Interface mutations in a nanobody designed against a SiaC family protein

The target was a SiaC family regulatory phosphoprotein domain-containing protein from Cytophagales.

Target sequence: MENLSIEPSKFSPQVDFDGDTGSLEIKGASFMEHPLEFYDPILAWLDQFAKVPHPKSTLKVHLSYFNSGSSGIIFDIFQLLEEKAAMSPVSIEWHVDPNDEEMLAEGEEFKECFEKLDFNIIQN

Starting nanobody, numbered sequentially rather than by an antibody scheme: QVQLQESGGGLVQPGGSLRLSCAASGFISDIRNMRWYRQAPGEEREFVAFIYDPRGYINYADSVKGRFTISRDNGKNTLYLQMNSLKPEDTAVYFCVAISGGSPYSWGQGTQVTVSS

The predicted pose of the binder on its target:
């Protein structure tokens, strides 16, 4: 499948998904007023990606901020990857900036919701 | 496929309350993430609230925090939105949405909420 690359903007993260290697990354901030439209192509890509086994898949997420409208979509992303984990190895890396207690707490909440994922909180 | 049917909308005065329901039917063996969105005329769909089962994780848009409460029944087949202290800016068509694994979102038909004096 084709790779997905999206450049960051003032309100939206950088996205780099490599469908051949299974190396997936979302980086920046997600505070768009209407995040559903931004994430539609991302979710469509992941839906197709989740249907194909890979030797290893890793999603790195490093967000300095996300609004409540983005949080539900982030759950959707992790749910799709949890479904893939039943087929082939998947890991999540939730990267937290130094002293960012809010993002640490958000990562712990995601980890508790997705017990079947190899979900790793990475404090920098 | 999951079929979603919203109900409970109507006309209320500012400060009033409504309780929306979303009934899920069809093959519903693993619905974990359910959400409410709303859309006013000429606007894009706006996130309102979501609940993620099995942990009962809940989140709201800032505009509705403290006024709206999302919940599910014991059977997990019905989603509710209790809307209190309604304002004219809450006027919209309200939709429920479910993710049923690997498929595009399943959307309901919507229920109209109108807050007017």

Every structure described here, and every gain, loss or lack of change, was estimated by computation rather than measured.

1. The first mutant carried Tyr52→Ser in CDR2 and Gly102→Ser in CDR3. Tyr52 had rested against target Phe75, Cys113 and Phe114, while the Gly102 backbone had hydrogen-bonded to target Glu83. The mutant ranked better than the starting design and became the current lead. Ser52 kept only the Phe75 contact, and Ser102 had no lasting partner. The nanobody shifted: its Arg32 moved its salt bridge from target Glu82 to Glu83, its Asn33 reached target Phe75 and Gln79, and its Arg55 left target Glu112. A smaller residue at 52 may have allowed this reseating, although neither mutation was tested alone.

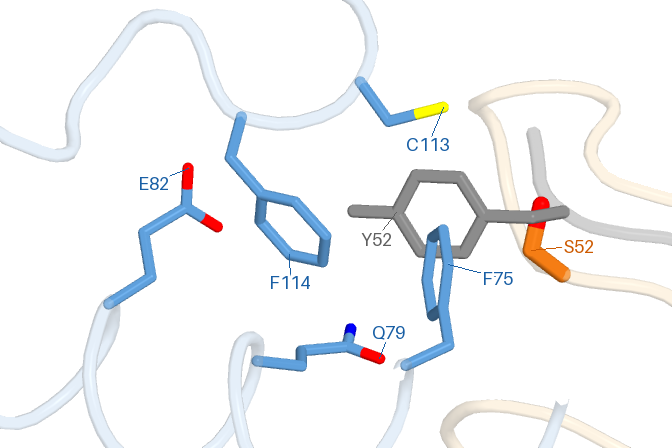
Tyr52→Ser beside target Phe75, Cys113 and Phe114, with the old side chain gray, the new one orange and target residues blue. Each close-up shows one of several predicted models, with close polar atoms joined by dashes; only those that persist from model to model count as bonds in the text.

2. Arg32→His altered a CDR1 residue that lay against target Gln79 and formed a salt bridge with Glu83. The ranking was essentially unchanged, and the current lead was kept. His32 only grazed Gln79, while binder Tyr105 gained a hydrogen bond to target Asp76. The salt bridge therefore appeared dispensable in this setting.

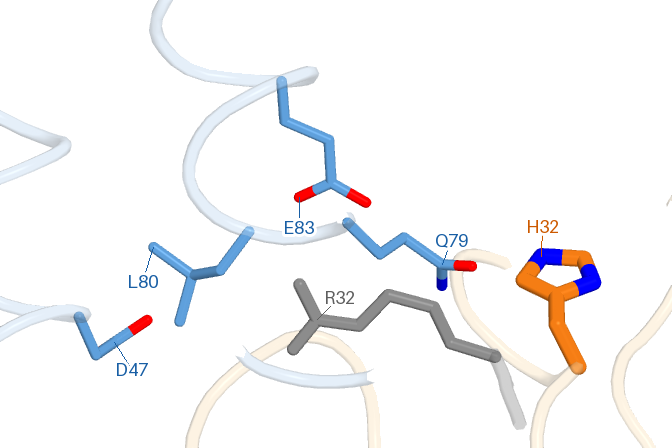
Arg32→His with target Asp47, Gln79, Leu80 and Glu83.

3. Arg32→Gln was paired with Phe50→Asn. Arg32 had engaged target Gln79 and Glu83, and Phe50, in CDR2, had covered target Gly72 and Phe75. This mutant ranked far worse and was dropped. It adopted a different pose, with Gln32 against target Leu36 and Gly69, and Asn50 against Phe75. Glycine leaves a flat patch on a helix that suits an aromatic ring, so losing Phe50 may have removed an anchor.

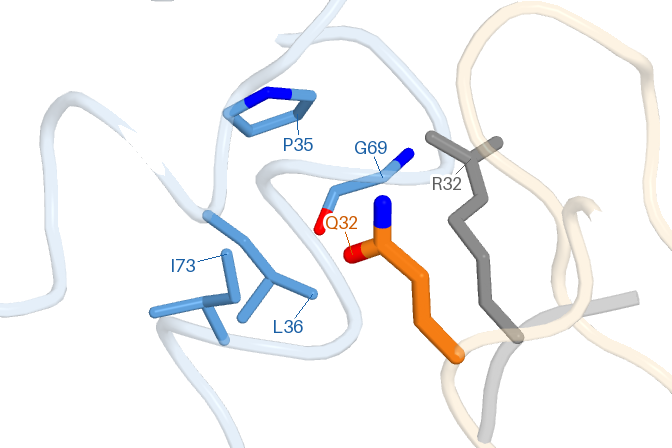
Arg32→Gln with target Pro35, Leu36, Gly69 and Ile73, the earlier binder superimposed on the mutant's pose.

4. Gly101→Arg and Ser103→Ala both fell in CDR3, where Gly101 had brushed target Asp47 and Lys51 and Ser103 had made no consistent contact. The pair ranked better and was carried forward. Neither new residue held a persistent contact with the target, so the contacts did not explain the gain.

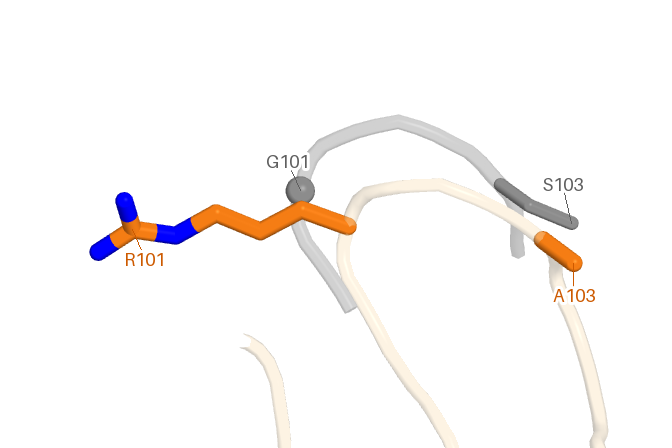
Gly101→Arg and Ser103→Ala, with no target residue near enough to be drawn.

5. Arg32→Asn and Tyr57→Thr replaced, respectively, the salt-bridge partner of target Glu83 and a CDR2 ring lying against target Phe75, Glu109, Phe110 and Cys113. The result ranked far worse than the current lead, which stood. The mutant could not be placed reliably on the target. Since position 32 had tolerated histidine, the likelier cause was that threonine could not cover the surface Tyr57 had occupied.

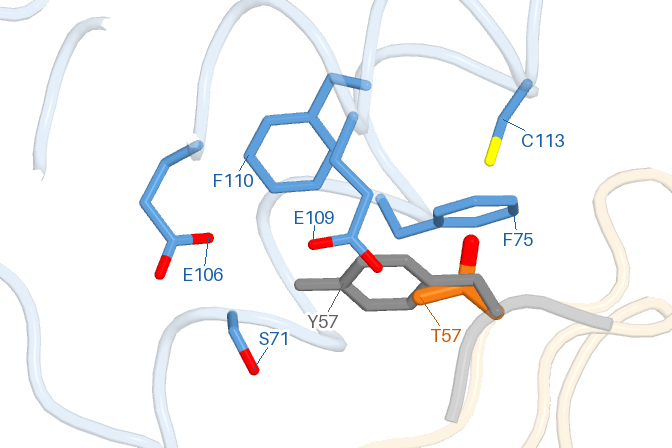
Tyr57→Thr, superimposed on the earlier design's pose, with target Phe75, Glu109, Phe110 and Cys113.

6. The next mutant combined Asn33→Leu with Ser52→Asn. Both original residues touched target Phe75, and Asn33 also hydrogen-bonded to target Asp76 and Gln79. It ranked far worse and was set aside. No dependable binding arrangement emerged. Leucine cannot form side-chain hydrogen bonds, which plausibly mattered beside these polar residues, though Asn52 may also have contributed.

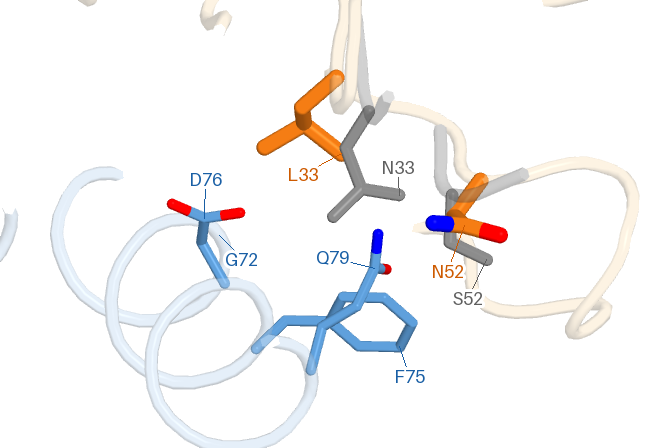
Asn33→Leu and Ser52→Asn with target Gly72, Phe75, Asp76 and Gln79.

7. Pro54→Ser, Arg55→Lys and Ile99→Leu were introduced together. Pro54 had no regular partner, Arg55 lay on target Phe75 and Phe114 while pairing with Glu82, and Ile99 touched target Asp76. Ranking better, this mutant became the current lead. Lys55 preserved the arginine's interactions and also reached target Cys113, hydrogen-bonding to its backbone. Ser54 remained unengaged, and Leu99 stayed on Asp76. Lysine may have fitted this partly hydrophobic, partly acidic site more closely, but its effect could not be separated from the others.

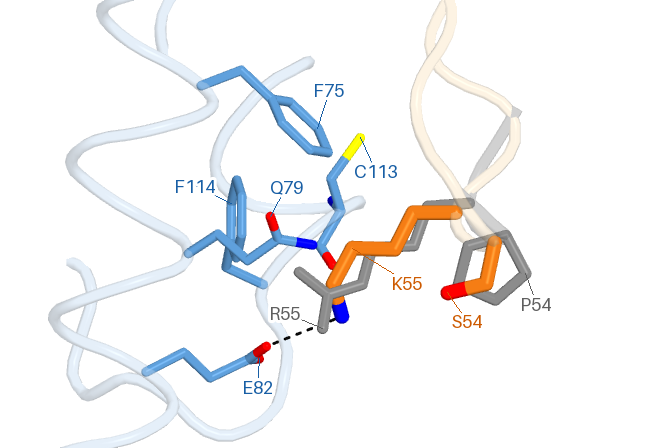
Arg55→Lys and Pro54→Ser with target Phe75, Glu82, Cys113 and Phe114.

8. Phe50→Thr changed the residue covering target Gly72 and Phe75, and Pro104→Glu changed one that skimmed target Asp40. The combination ranked far worse and was not kept. Thr50 scarcely reached Gly72, and Glu104 found no stable partner. Although some contacts formed elsewhere, binder Asn33 lost target Phe75 and binder Tyr57 lost target Glu109. The missing ring probably loosened the central packing, and a new carboxylate near Asp40 may have added to the cost.

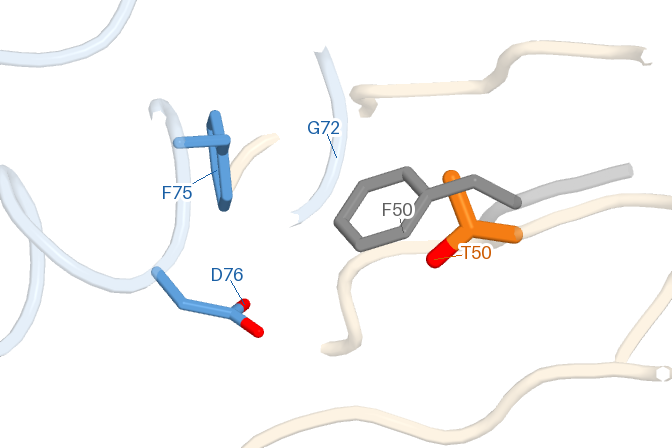
Phe50→Thr with target Gly72, Phe75 and Asp76.

9. Val97→Gln affected a CDR3 residue in marginal contact with target Leu36. The mutant ranked about level with the current lead and did not replace it. Gln97 was equally peripheral. Among several changes elsewhere, binder Leu99 gained contact with target Gln79 as binder Asn33 lost its hydrogen bond there. Position 97 seemed to contribute little to the interface.

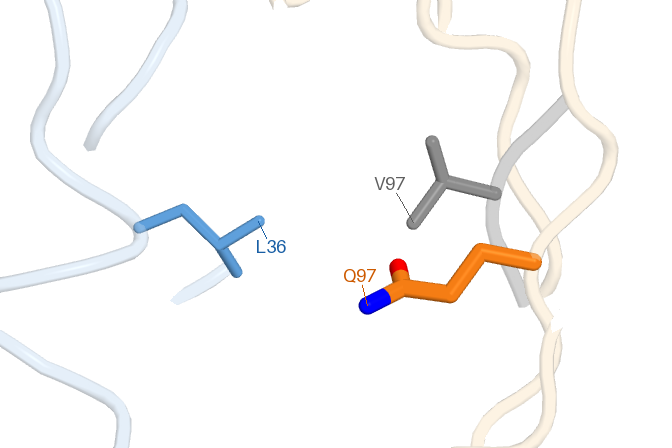
Val97→Gln with target Leu36.

10. This mutant carried Ser52→Trp, Lys55→Ile and Tyr105→Lys. Ser52 had touched target Phe75, and Lys55 had engaged target Phe75, Glu82, Cys113 and Phe114. Tyr105 had lain on target Leu36 and Leu43 while hydrogen-bonding to Asp76. The mutant ranked far worse and was discarded. Its position on the target was too uncertain to assign contacts. Crowding at 52, loss of the salt bridge at 55 and a charge beside the target's leucines were all plausible causes.

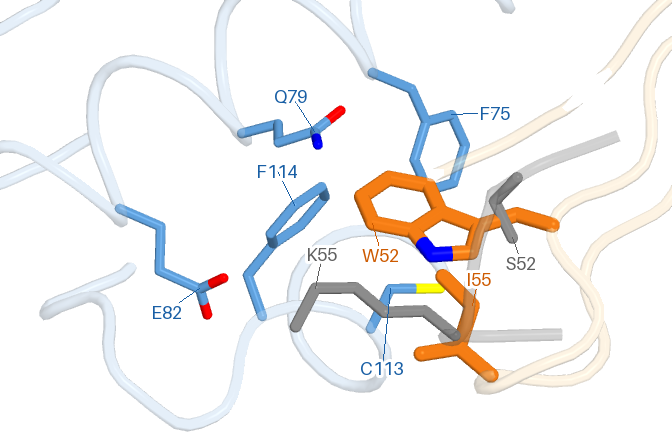
Lys55→Ile and Ser52→Trp with target Phe75, Glu82, Cys113 and Phe114.

11. Pro104→Leu was made alone, at the residue that lightly touched target Asp40. It ranked better and was incorporated into the current lead. Leu104 itself made no sustained contact, but neighbouring Ala103 now settled against target Leu43 and Asp47, and binder Arg32 against target Gln79. The benefit was probably indirect: replacing a conformationally restricted proline with leucine may have let CDR3 sit closer to the target.

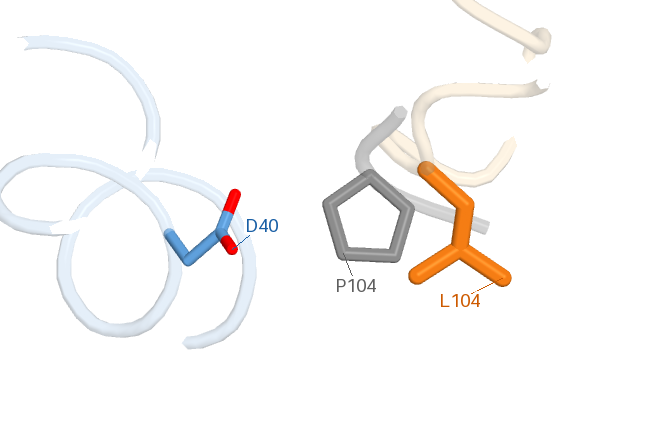
Pro104→Leu with target Asp40.

12. Arg35→Glu was combined with Ala103→Ser. Arg35, in CDR1, had formed a salt bridge with target Asp76 and a hydrogen bond to the backbone of Gly72, while Ala103 had contacted target Leu43 and Asp47. A worse ranking left the current lead in place. Glu35 put a negative charge near Asp76, Ser103 disengaged, and binder Arg32, Asn33 and Asp53 lost interactions with target Gln79. Charge repulsion was a likely contributor, alongside the lost alanine packing.

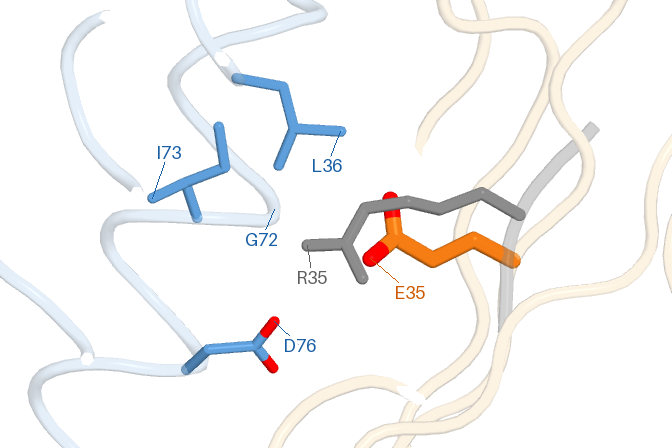
Arg35→Glu with target Leu36, Gly72, Ile73 and Asp76.

13. Arg32→Ile, Arg35→Asn and Tyr105→Ile came next. Arg32 had engaged target Gln79 and Glu83, Arg35 had held target Gly72 and Asp76, and Tyr105 had spanned target Leu36, Leu43 and Asp76. Together they ranked worse and were not retained. Ile32 touched Asp76, Asn35 lacked a regular partner, and Ile105 met target Leu36 and Asp40. Binder Arg101 formed salt bridges with target Asp47 and Glu83, but these apparently did not offset the losses, which included polar bonds to Asp76.

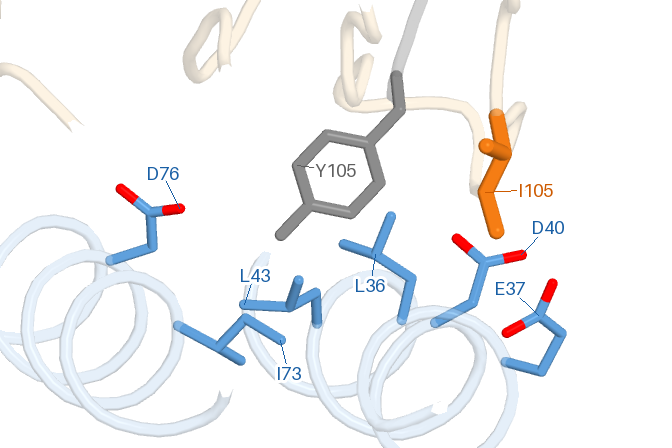
Tyr105→Ile with target Leu36, Asp40, Leu43 and Asp76.

14. Phe50→Thr was joined by Tyr57→His and Leu99→Tyr. Phe50 had covered target Gly72 and Phe75, Tyr57 had met target Phe75, Glu109, Phe110 and Cys113, and Leu99 had touched target Asp76. The mutant ranked far worse, so the current lead remained. Thr50 fell out of regular contact and His57 kept only Phe75, although Tyr99 stayed on Asp76 and hydrogen-bonded to its backbone. Reduced aromatic cover around Phe75 offered the simplest explanation.

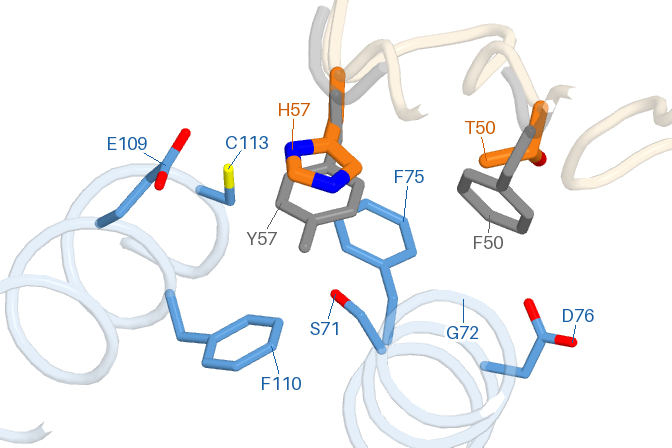
Tyr57→His and Phe50→Thr with target Gly72, Phe75, Glu109, Phe110 and Cys113.

15. Arg32→Ala and Phe50→His replaced the partner of target Gln79 and Glu83 and the ring over target Gly72 and Phe75. This pair ranked far worse and was rejected. Ala32 hardly reached Gln79, whereas His50 kept the phenylalanine's contacts. However, binder Asn33, Asp53 and Tyr57 lost interactions with target Phe75, Gln79 and Glu109, respectively. A smaller, more polar ring may have supported its neighbours less well, though a cost from Ala32 could not be excluded.

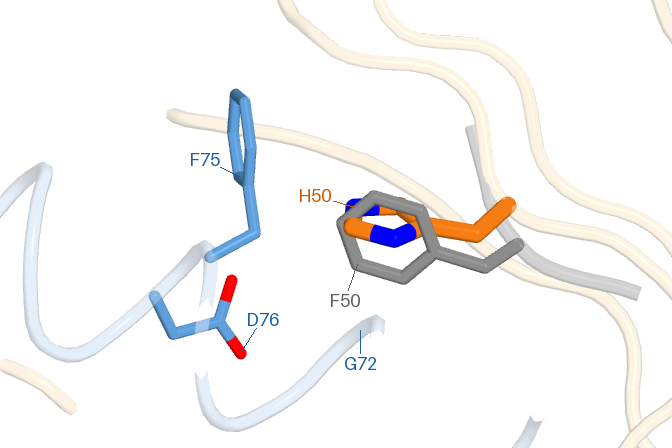
Phe50→His with target Gly72, Phe75 and Asp76.

16. Phe50→Ile, Ser54→Ala and Tyr105→Phe were tested together. Phe50 had rested on target Gly72 and Phe75, Ser54 had grazed Phe75, and Tyr105 had contacted target Leu36 and Leu43 and hydrogen-bonded to Asp76. The mutant ranked worse and was not adopted. Ile50 kept only Gly72, Ala54 had no lasting contact, and Phe105 retained the leucines but lacked the hydroxyl needed to bond to Asp76. Either the reduced packing at 50 or the missing hydrogen bond could have accounted for the decline.

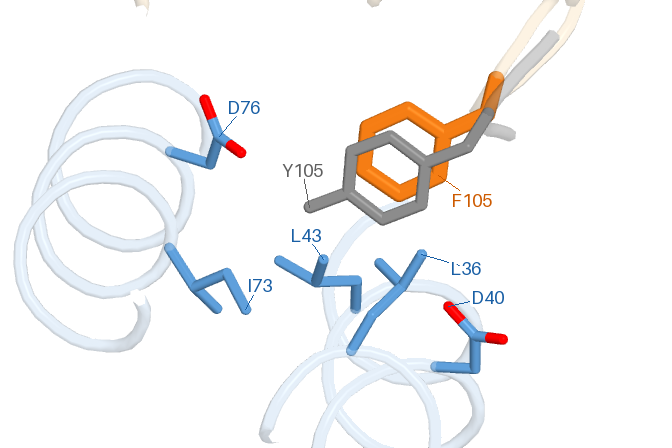
Tyr105→Phe with target Leu36, Leu43 and Asp76.

The best design overall was mutant 11, which ranked far better than the starting nanobody and had a confidently predicted interface. It carried Tyr52→Ser, Pro54→Ser, Arg55→Lys, Ile99→Leu, Gly101→Arg, Gly102→Ser, Ser103→Ala and Pro104→Leu.

Final sequence: QVQLQESGGGLVQPGGSLRLSCAASGFISDIRNMRWYRQAPGEEREFVAFISDSKGYINYADSVKGRFTISRDNGKNTLYLQMNSLKPEDTAVYFCVALSRSALYSWGQGTQVTVSS

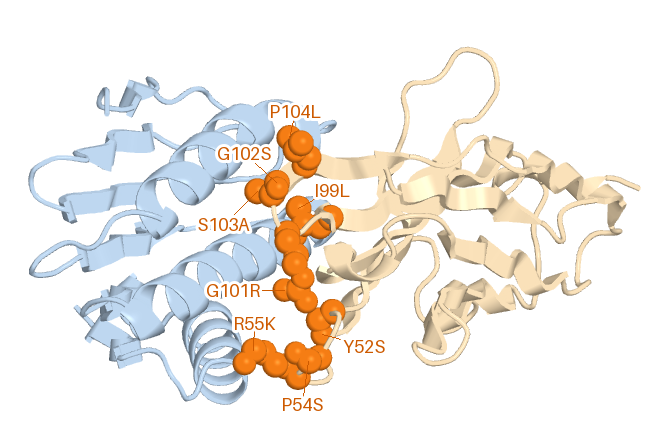
The whole final complex, with the target pale blue, the binder pale orange and side chains that differ from the start as orange spheres.

The predictions favored a binder that surrounded target Phe75 with packing contacts and supplied polar partners to target Asp76, although most of the evidence came from combined mutations. Around Phe75, the preferred binder residues were phenylalanine at 50, tyrosine at 57, a small serine at 52 and a lysine at 55 able to reach target Glu82 and the Cys113 backbone. Around Asp76, they were a hydrogen-bonding asparagine at 33, a positively charged arginine at 35 and a tyrosine at 105, whose ring also covered target Leu36 and Leu43. Binder Tyr37 and Trp107 on target Leu36, and binder Phe47 on target Ser68 and Gly69, extended the interface but were never varied. At its edge, leucine was favored over proline at binder position 104, while His32 and Gln97 were tolerated. The predictions argued against smaller or more polar replacements for the rings at 50 and 57, against an acidic residue at 35, and against removing the side chains that bonded to target Asp76.